# Nanobody edits against a Pleosporales EthD domain-containing protein

The target is an EthD domain-containing protein from the fungal order Pleosporales, and the sequence used may represent a single domain.

Target sequence: MLPLFTVLIFGFRAANITHAEYKDHYDNVHVPLAKSIAGSAWPISHTRHYYGGNASLAAISAPMEWDSMAVLTFKDETHAFKFNYILGLPEAAARIHGDEKHFMAEGSPKMVVIGTDTSITKA

The binder is a 118-residue nanobody (VHH).

Starting sequence: EVQLVESGGGLVQPGGSLRLSCTASGMGSGPYLLGWYRQAPGNQRELAATIFYDGEILYADSVKGRFTISRDKNTVYLQMNSLKPEDTAVYYCHLFTFTRSRGFQSYWGQGTQVTVSS

Computed backbone of the complex, before any changes:
Amino acid sequence: MLPLFTVLIFGFRAANITHAEYKDHYDNVHVPLAKSIAGSAWPISHTRHYYGGNASLAAISAPMEWDSMAVLTFKDETHAFKFNYILGLPEAAARIHGDEKHFMAEGSPKMVVIGTDTSITKA
Amino acid sequence: EVQLVESGGGLVQPGGSLRLSCTASGMGSGPYLLGWYRQAPGNQRELAATIFYDGEILYADSVKGRFTISRDKNTVYLQMNSLKPEDTAVYYCHLFTFTRSRGFQSYWGQGTQVTVSS
């Protein structure tokens, strides 16, 4: 019942790639790279929600500027801090940012630290 | 405002020892950590050592067994033993923290010169 520590990452796809190409690279290249770097500091879960690739669903949705929203959950604040520190080390960051240039737009990604300020109402 | 006060650098002969210290102030109530980076002439700034909240320590391979990082509250120490000429560099205190409004932030000290020469 205790809320996990939550971080949101909003991603914006690069010009000249499709939603499918964006998802494929993120799922199959970027996440495995980040996981290999993070090691034991990897979050409990890394869930990516992709927006805009289904034209019918996009047509009935509010227009948004982001193409993906990732929800990262961590045991606690210390776990999230360690993850971000490791990925932020100069060599690690260079690999992460270098790979982002293949599929993300300038200014992407944007991180929002929610922490434990989460409420749940069940049916 | 964040302030980082470094001390302990200097000139030493090979095989000698130095102890660096860095005291941080002006952080908010959020989590932070302190560590040491170094930059030799013509090179990029690289990690020397850092200590995590849970007590886990990360050392660069080039300093393992010779350098020891420790922390007492908001002060971090780097004990450097068996110093070699290749340890000559400017050593920077590094503060890493995050806030709800700005995300993760790095702050750097002004640096302290360590010179190892005969």

The target site is a largely helical stretch from E77 to E91, together with strand residues F5, M111 and V113. Numbering is sequential along each chain and follows no antibody scheme. All structures and effects on binding are computed, not measured, and may be mistaken.

Each variant is compared with the working design, the best so far. This is initially the starting sequence, which has no reliable modelled pose.

## 1. R100F

The edit replaces a charged CDR3 arginine, which has no assignable contacts, with an aromatic ring. Predicted affinity is essentially unchanged. The binding mode remains uncertain, and R100 is kept.

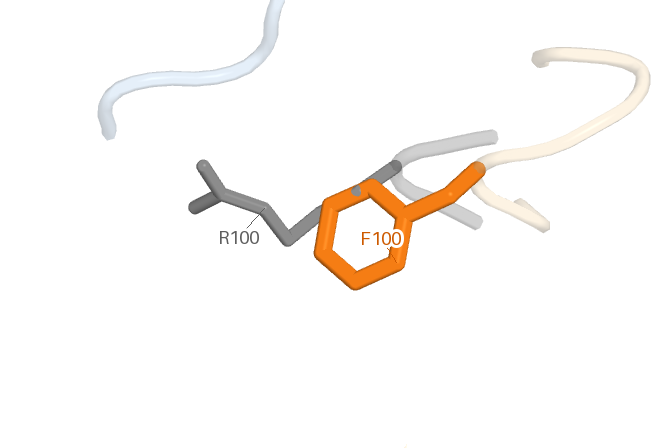
R100F, with no target residue near enough to draw; close-ups show old side chains in gray, new ones in orange and target residues in blue. The close-ups each come from a single predicted structure, whose polar contacts are dashed; the text counts only contacts that most of the models share.

## 2. F98Q

CDR3 residue F98, whose partners are unknown, becomes a polar glutamine. The variant ranks about level with the working design and is not adopted. Without a dependable pose, this says little about the ring's value.

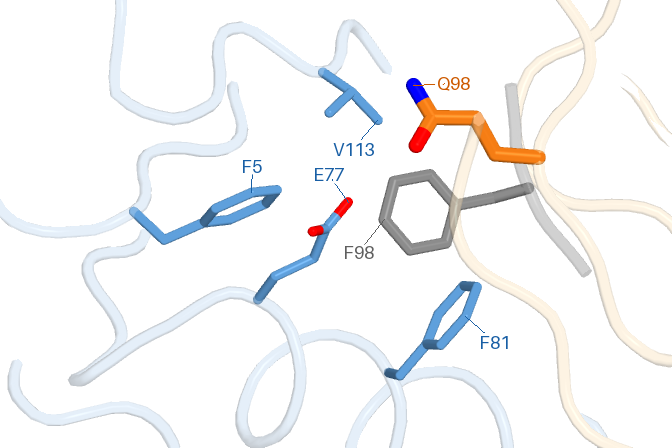
F98Q with target F5, E77, F81 and V113.

## 3. T50Q/H94V/F96V

CDR2 gains a longer polar side chain, while two CDR3 rings give way to valine; none of the original residues has defined contacts. The predicted effect is negative. No clear interface emerges to explain it, and the edits are dropped.

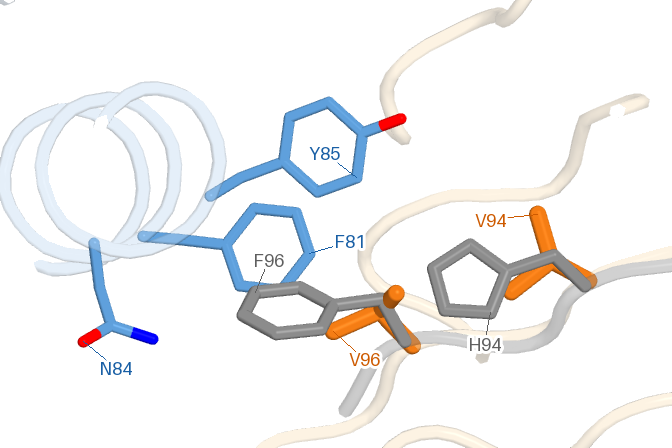
F96V and H94V with target F81, N84 and Y85.

## 4. P31N/T50K/F104N

Asparagines replace a CDR1 proline and a CDR3 phenylalanine, and lysine adds charge to CDR2, all at positions without known partners. Predicted affinity decreases, so the working design stands. The pose is unresolved, and no single edit can be blamed.

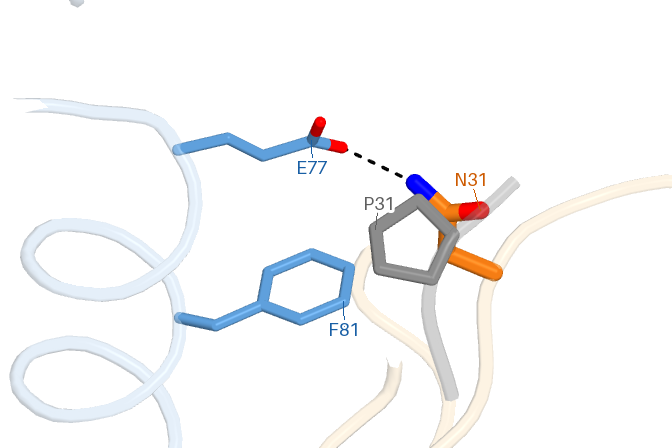
P31N with target E77 and F81.

## 5. T50L/F52W/F96R

Two CDR2 side chains grow larger and CDR3 trades a ring for arginine, again with no established contacts to lose. This variant ranks lower and is set aside. It offers no trustworthy pose from which to infer a cause.

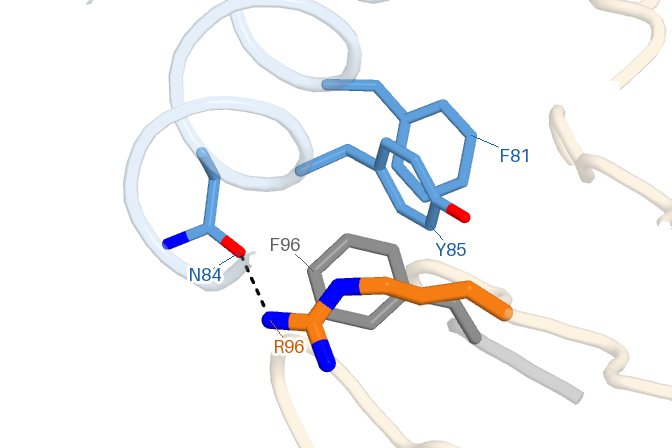
F96R with target F81, N84 and Y85.

## 6. P31A/D54W/F96L

These edits remove a CDR1 proline, exchange a CDR2 acid for tryptophan and make CDR3 position 96 aliphatic. The old contacts are undetermined. The predicted effect is negative, the binder's placement stays uncertain, and nothing is retained.

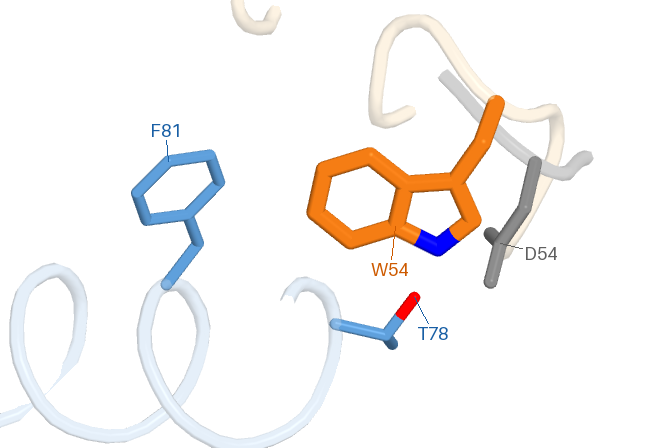
D54W with target T78 and F81.

## 7. P31S

Serine alone replaces CDR1 P31, whose partners are undefined, allowing more backbone freedom. Predicted affinity holds steady. The binder still lacks a settled position, and proline stays.

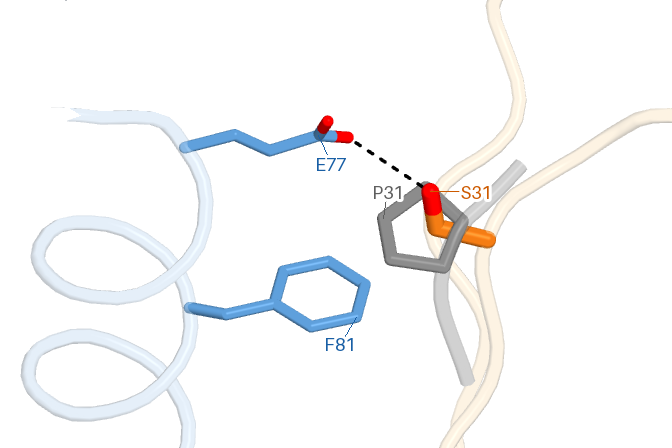
P31S with target E77 and F81.

## 8. P31Y

The same proline becomes a bulky tyrosine. The ranking barely moves, and the edit is not kept. Neither a small nor a large polar residue here is enough to define an interface.

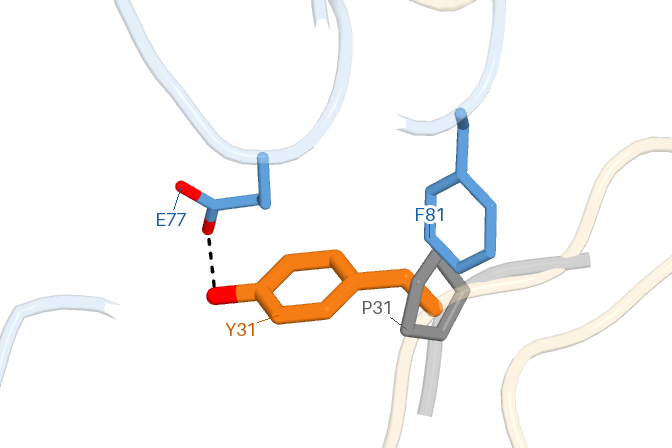
P31Y with target E77 and F81.

## 9. F52L/H94W/R100E

CDR2 loses an aromatic ring, while CDR3 gains a tryptophan and reverses a charge; the original residues have no mapped contacts. Predicted affinity decreases and the variant is discarded. The model is too uncertain to say why.

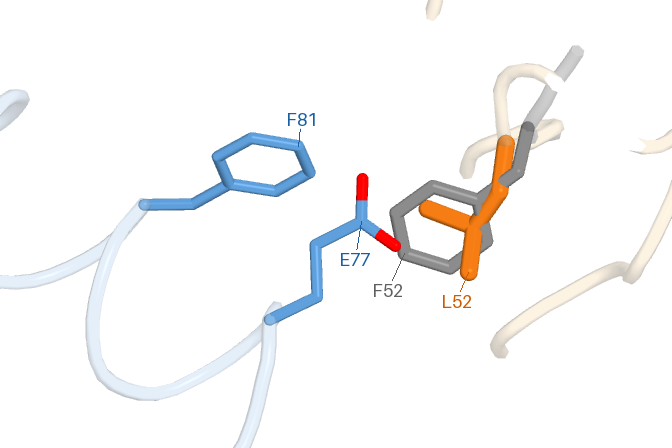
F52L with target E77 and F81.

## 10. Y32F/F52Y/F96Y

A hydroxyl is removed in CDR1, and one is added in each of CDR2 and CDR3, on rings with unknown partners. Conservative as they are, the edits rank lower and are not carried forward. No interpretable contacts appear.

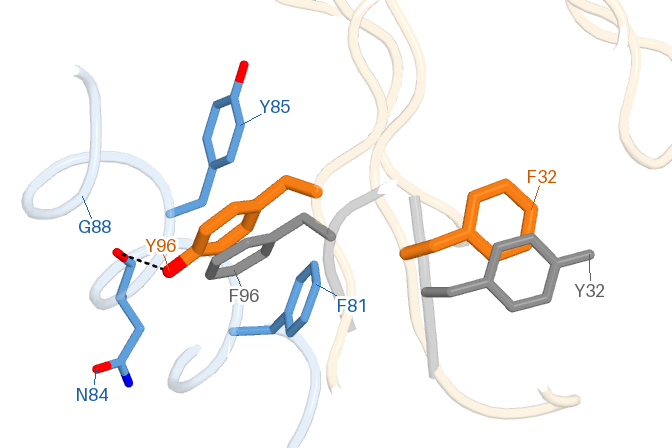
F96Y and Y32F with target F81, N84, Y85 and G88.

## 11. G28P/F52Y/F96Y

The same two tyrosines now accompany a stiffening proline in CDR1, still without prior contacts for reference. The predicted effect is negative, and the starting sequence remains the working design. The shared F52Y/F96Y pair may be responsible, but there is no reliable pose to support this.

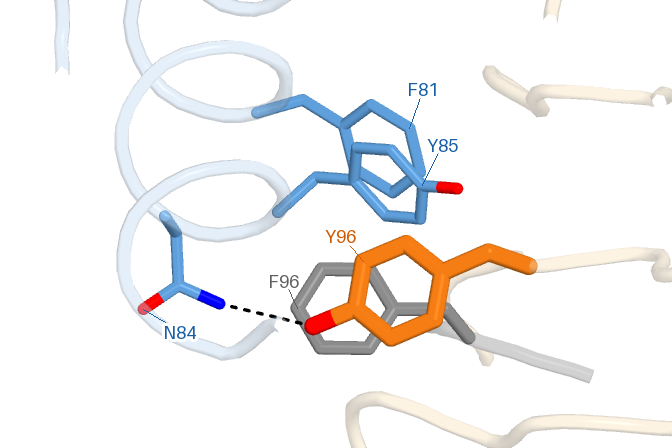
F96Y with target F81, N84 and Y85.

## 12. Y32W/L33S/F96Y

In CDR1, one ring is enlarged and the adjacent leucine shrinks to serine, while CDR3 again receives tyrosine. None of the replaced residues has a known partner. Predicted affinity increases greatly, and this variant becomes the working design.

A defined interface now appears. Binder S33 and Y96 both lie against target F81 and Y85, and Y96 hydrogen-bonds to target N84. Binder W32 only grazes F81. The small serine plausibly leaves room for the two target rings, letting Y96 close in beside them. F96Y also occurs in two lower-ranking variants, so context seems to matter, and no edit can be credited alone.

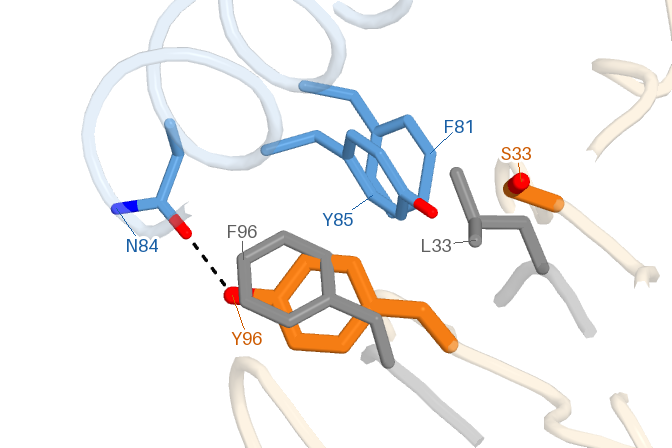
F96Y and L33S with target F81, N84 and Y85.

## 13. Y53R

CDR2 Y53, which rests on target T78 and hydrogen-bonds to it, becomes arginine. The variant ranks higher and is adopted.

R53 makes no persistent target contact, but binder L58 now meets target Y85. Releasing T78 may let CDR2 settle closer to Y85, although the contacts do not fully explain the gain.

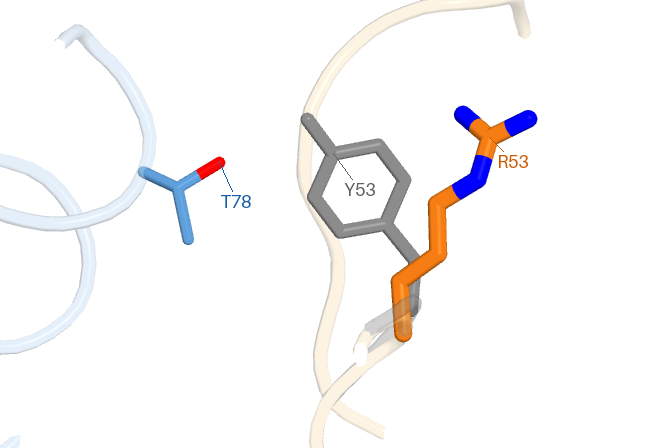
Y53R with target T78.

## 14. F52I/L58N/Y96W

All three edited residues touch target Y85. In CDR2, F52 also contacts target F81 and K82, while L58 meets Y85 alone; in CDR3, Y96 also covers F81 and hydrogen-bonds to N84. Predicted affinity decreases sharply, and the edits are rejected.

The binder no longer has a well-defined pose. Removing a ring, making a leucine polar and enlarging position 96 together probably disrupts the fit around Y85, though their separate shares are unknown.

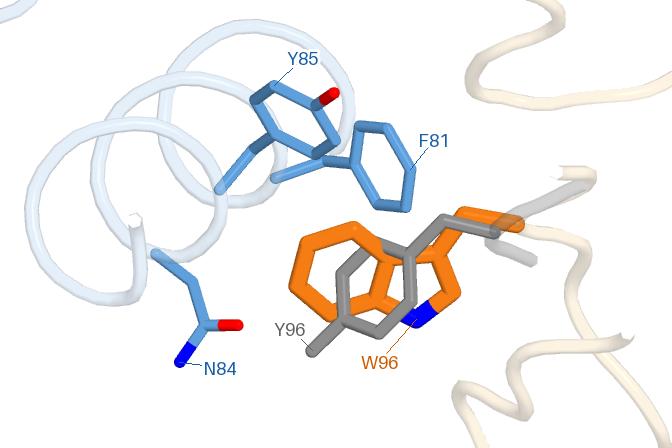
Y96W with target F81, N84 and Y85.

## 15. Y96R/R100H/F104Y

These edits all lie in CDR3. Y96 contacts target F81 and Y85 and hydrogen-bonds to N84, R100 merely brushes target T116, and F104 sits against F81 and N84. The predicted effect is positive, and all three enter the working design.

R96 preserves the tyrosine's contacts, probably because arginine can lie flat against rings while donating a hydrogen bond. Its presence in lower-ranking variant 5 suggests that it needs suitable surroundings. H100 hydrogen-bonds to target E77, and Y104 keeps the old contacts while reaching target M111. Unedited binder F98 also gains contact with target F5. The benefit may come from this wider CDR3 footprint, but no edit is isolated.

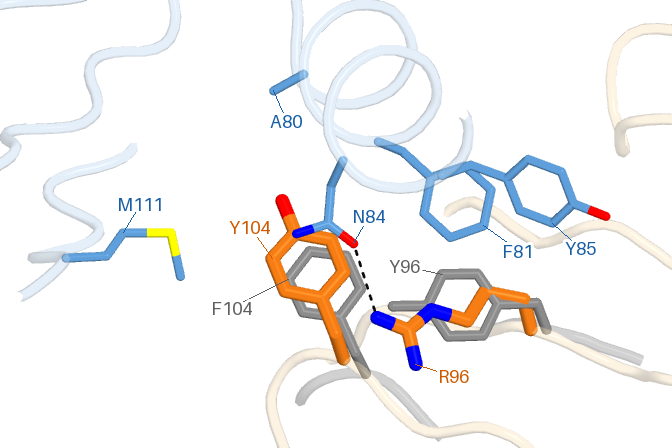
F104Y and Y96R with target A80, F81, N84, Y85 and M111.

## 16. P31S/W32Y/L58W

In CDR1, P31 lies against target E77, T78 and F81, and W32 lightly touches F81; in CDR2, L58 contacts Y85. With serine, tyrosine and tryptophan in their places, the variant ranks far lower and is not kept.

S31 retains F81 and hydrogen-bonds to E77 but loses T78, while Y32 still only skims F81. W58 spreads across target K82, Y85 and I86. These contacts do not readily explain the drop. Crowding by W58 or poorer support of CDR1 are possible causes.

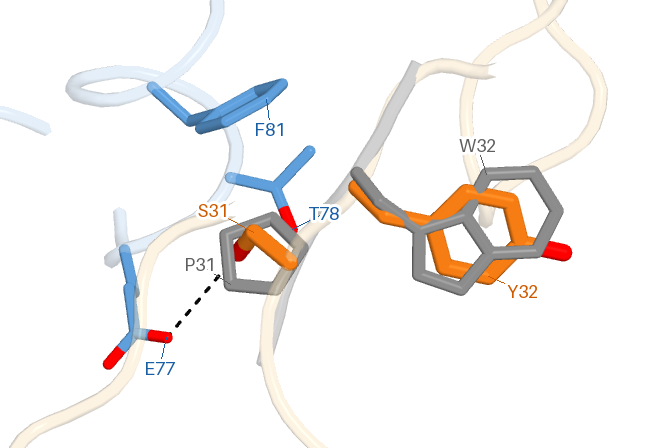
P31S and W32Y with target E77, T78 and F81.

## 17. P31K

Lysine replaces the CDR1 proline that contacts target E77, T78 and F81. Predicted affinity is about the same, so P31 remains.

K31 keeps those contacts and adds a hydrogen bond to T78. The cost of ordering a flexible side chain may offset that bond.

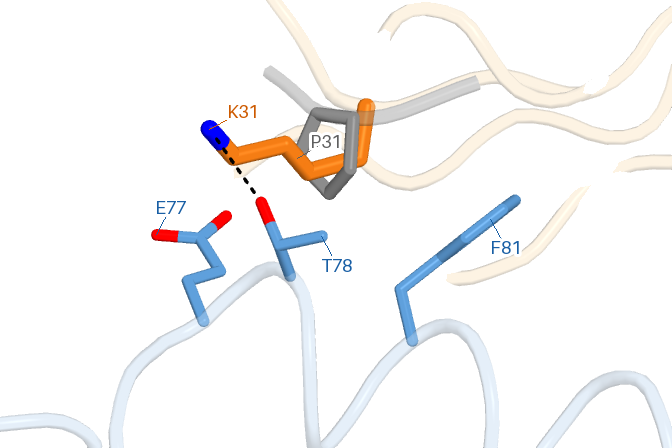
P31K with target E77, T78 and F81.

## The final design and what the target favors

Variant 15 is the best overall. It carries Y32W/L33S/Y53R/F96R/R100H/F104Y relative to the start, ranks far higher, and has a confidently predicted interface.

Final sequence: EVQLVESGGGLVQPGGSLRLSCTASGMGSGPWSLGWYRQAPGNQRELAATIFRDGEILYADSVKGRFTISRDKNTVYLQMNSLKPEDTAVYYCHLRTFTHSRGYQSYWGQGTQVTVSS

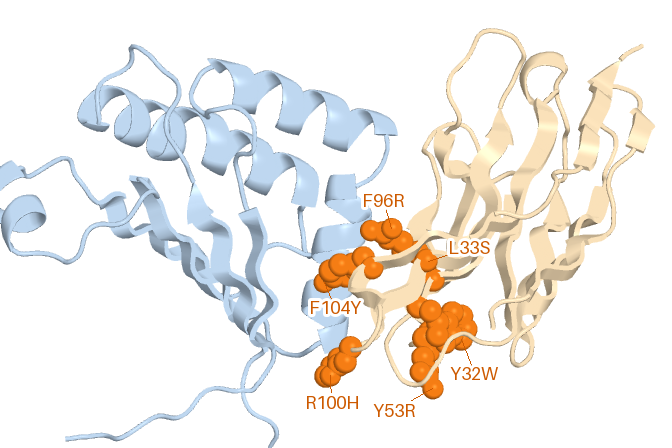
The final complex, with the target in pale blue, the binder in pale orange and side chains that differ from the start as orange spheres.

The predictions favor a close fit around target F81 and Y85. Binder S33, F52 and R96 touch both rings, suggesting a small residue at 33, phenylalanine at 52, and arginine or tyrosine at 96, either of which can hydrogen-bond to target N84. Binder T50 and L58 add packing on Y85, and framework Y37 hydrogen-bonds to it. Position 31 accepts proline or lysine against F81.

Around this core, the model places aromatic binder residues F98 and Y104 on F81, extending to target F5 and M111 respectively. Acidic D54 and E56 form salt bridges with target K82, and H100 hydrogen-bonds to target E77. In the framework, Y37 and L47 meet target L89, and Q44 meets P90.

The predictions argue against replacing binder T50, F52 or L58: every variant that does so ranks lower, though always with other edits present. They also discourage chasing contacts for their own sake, since an added hydrogen bond to target T78 brings no predicted gain and giving one up accompanies a higher rank.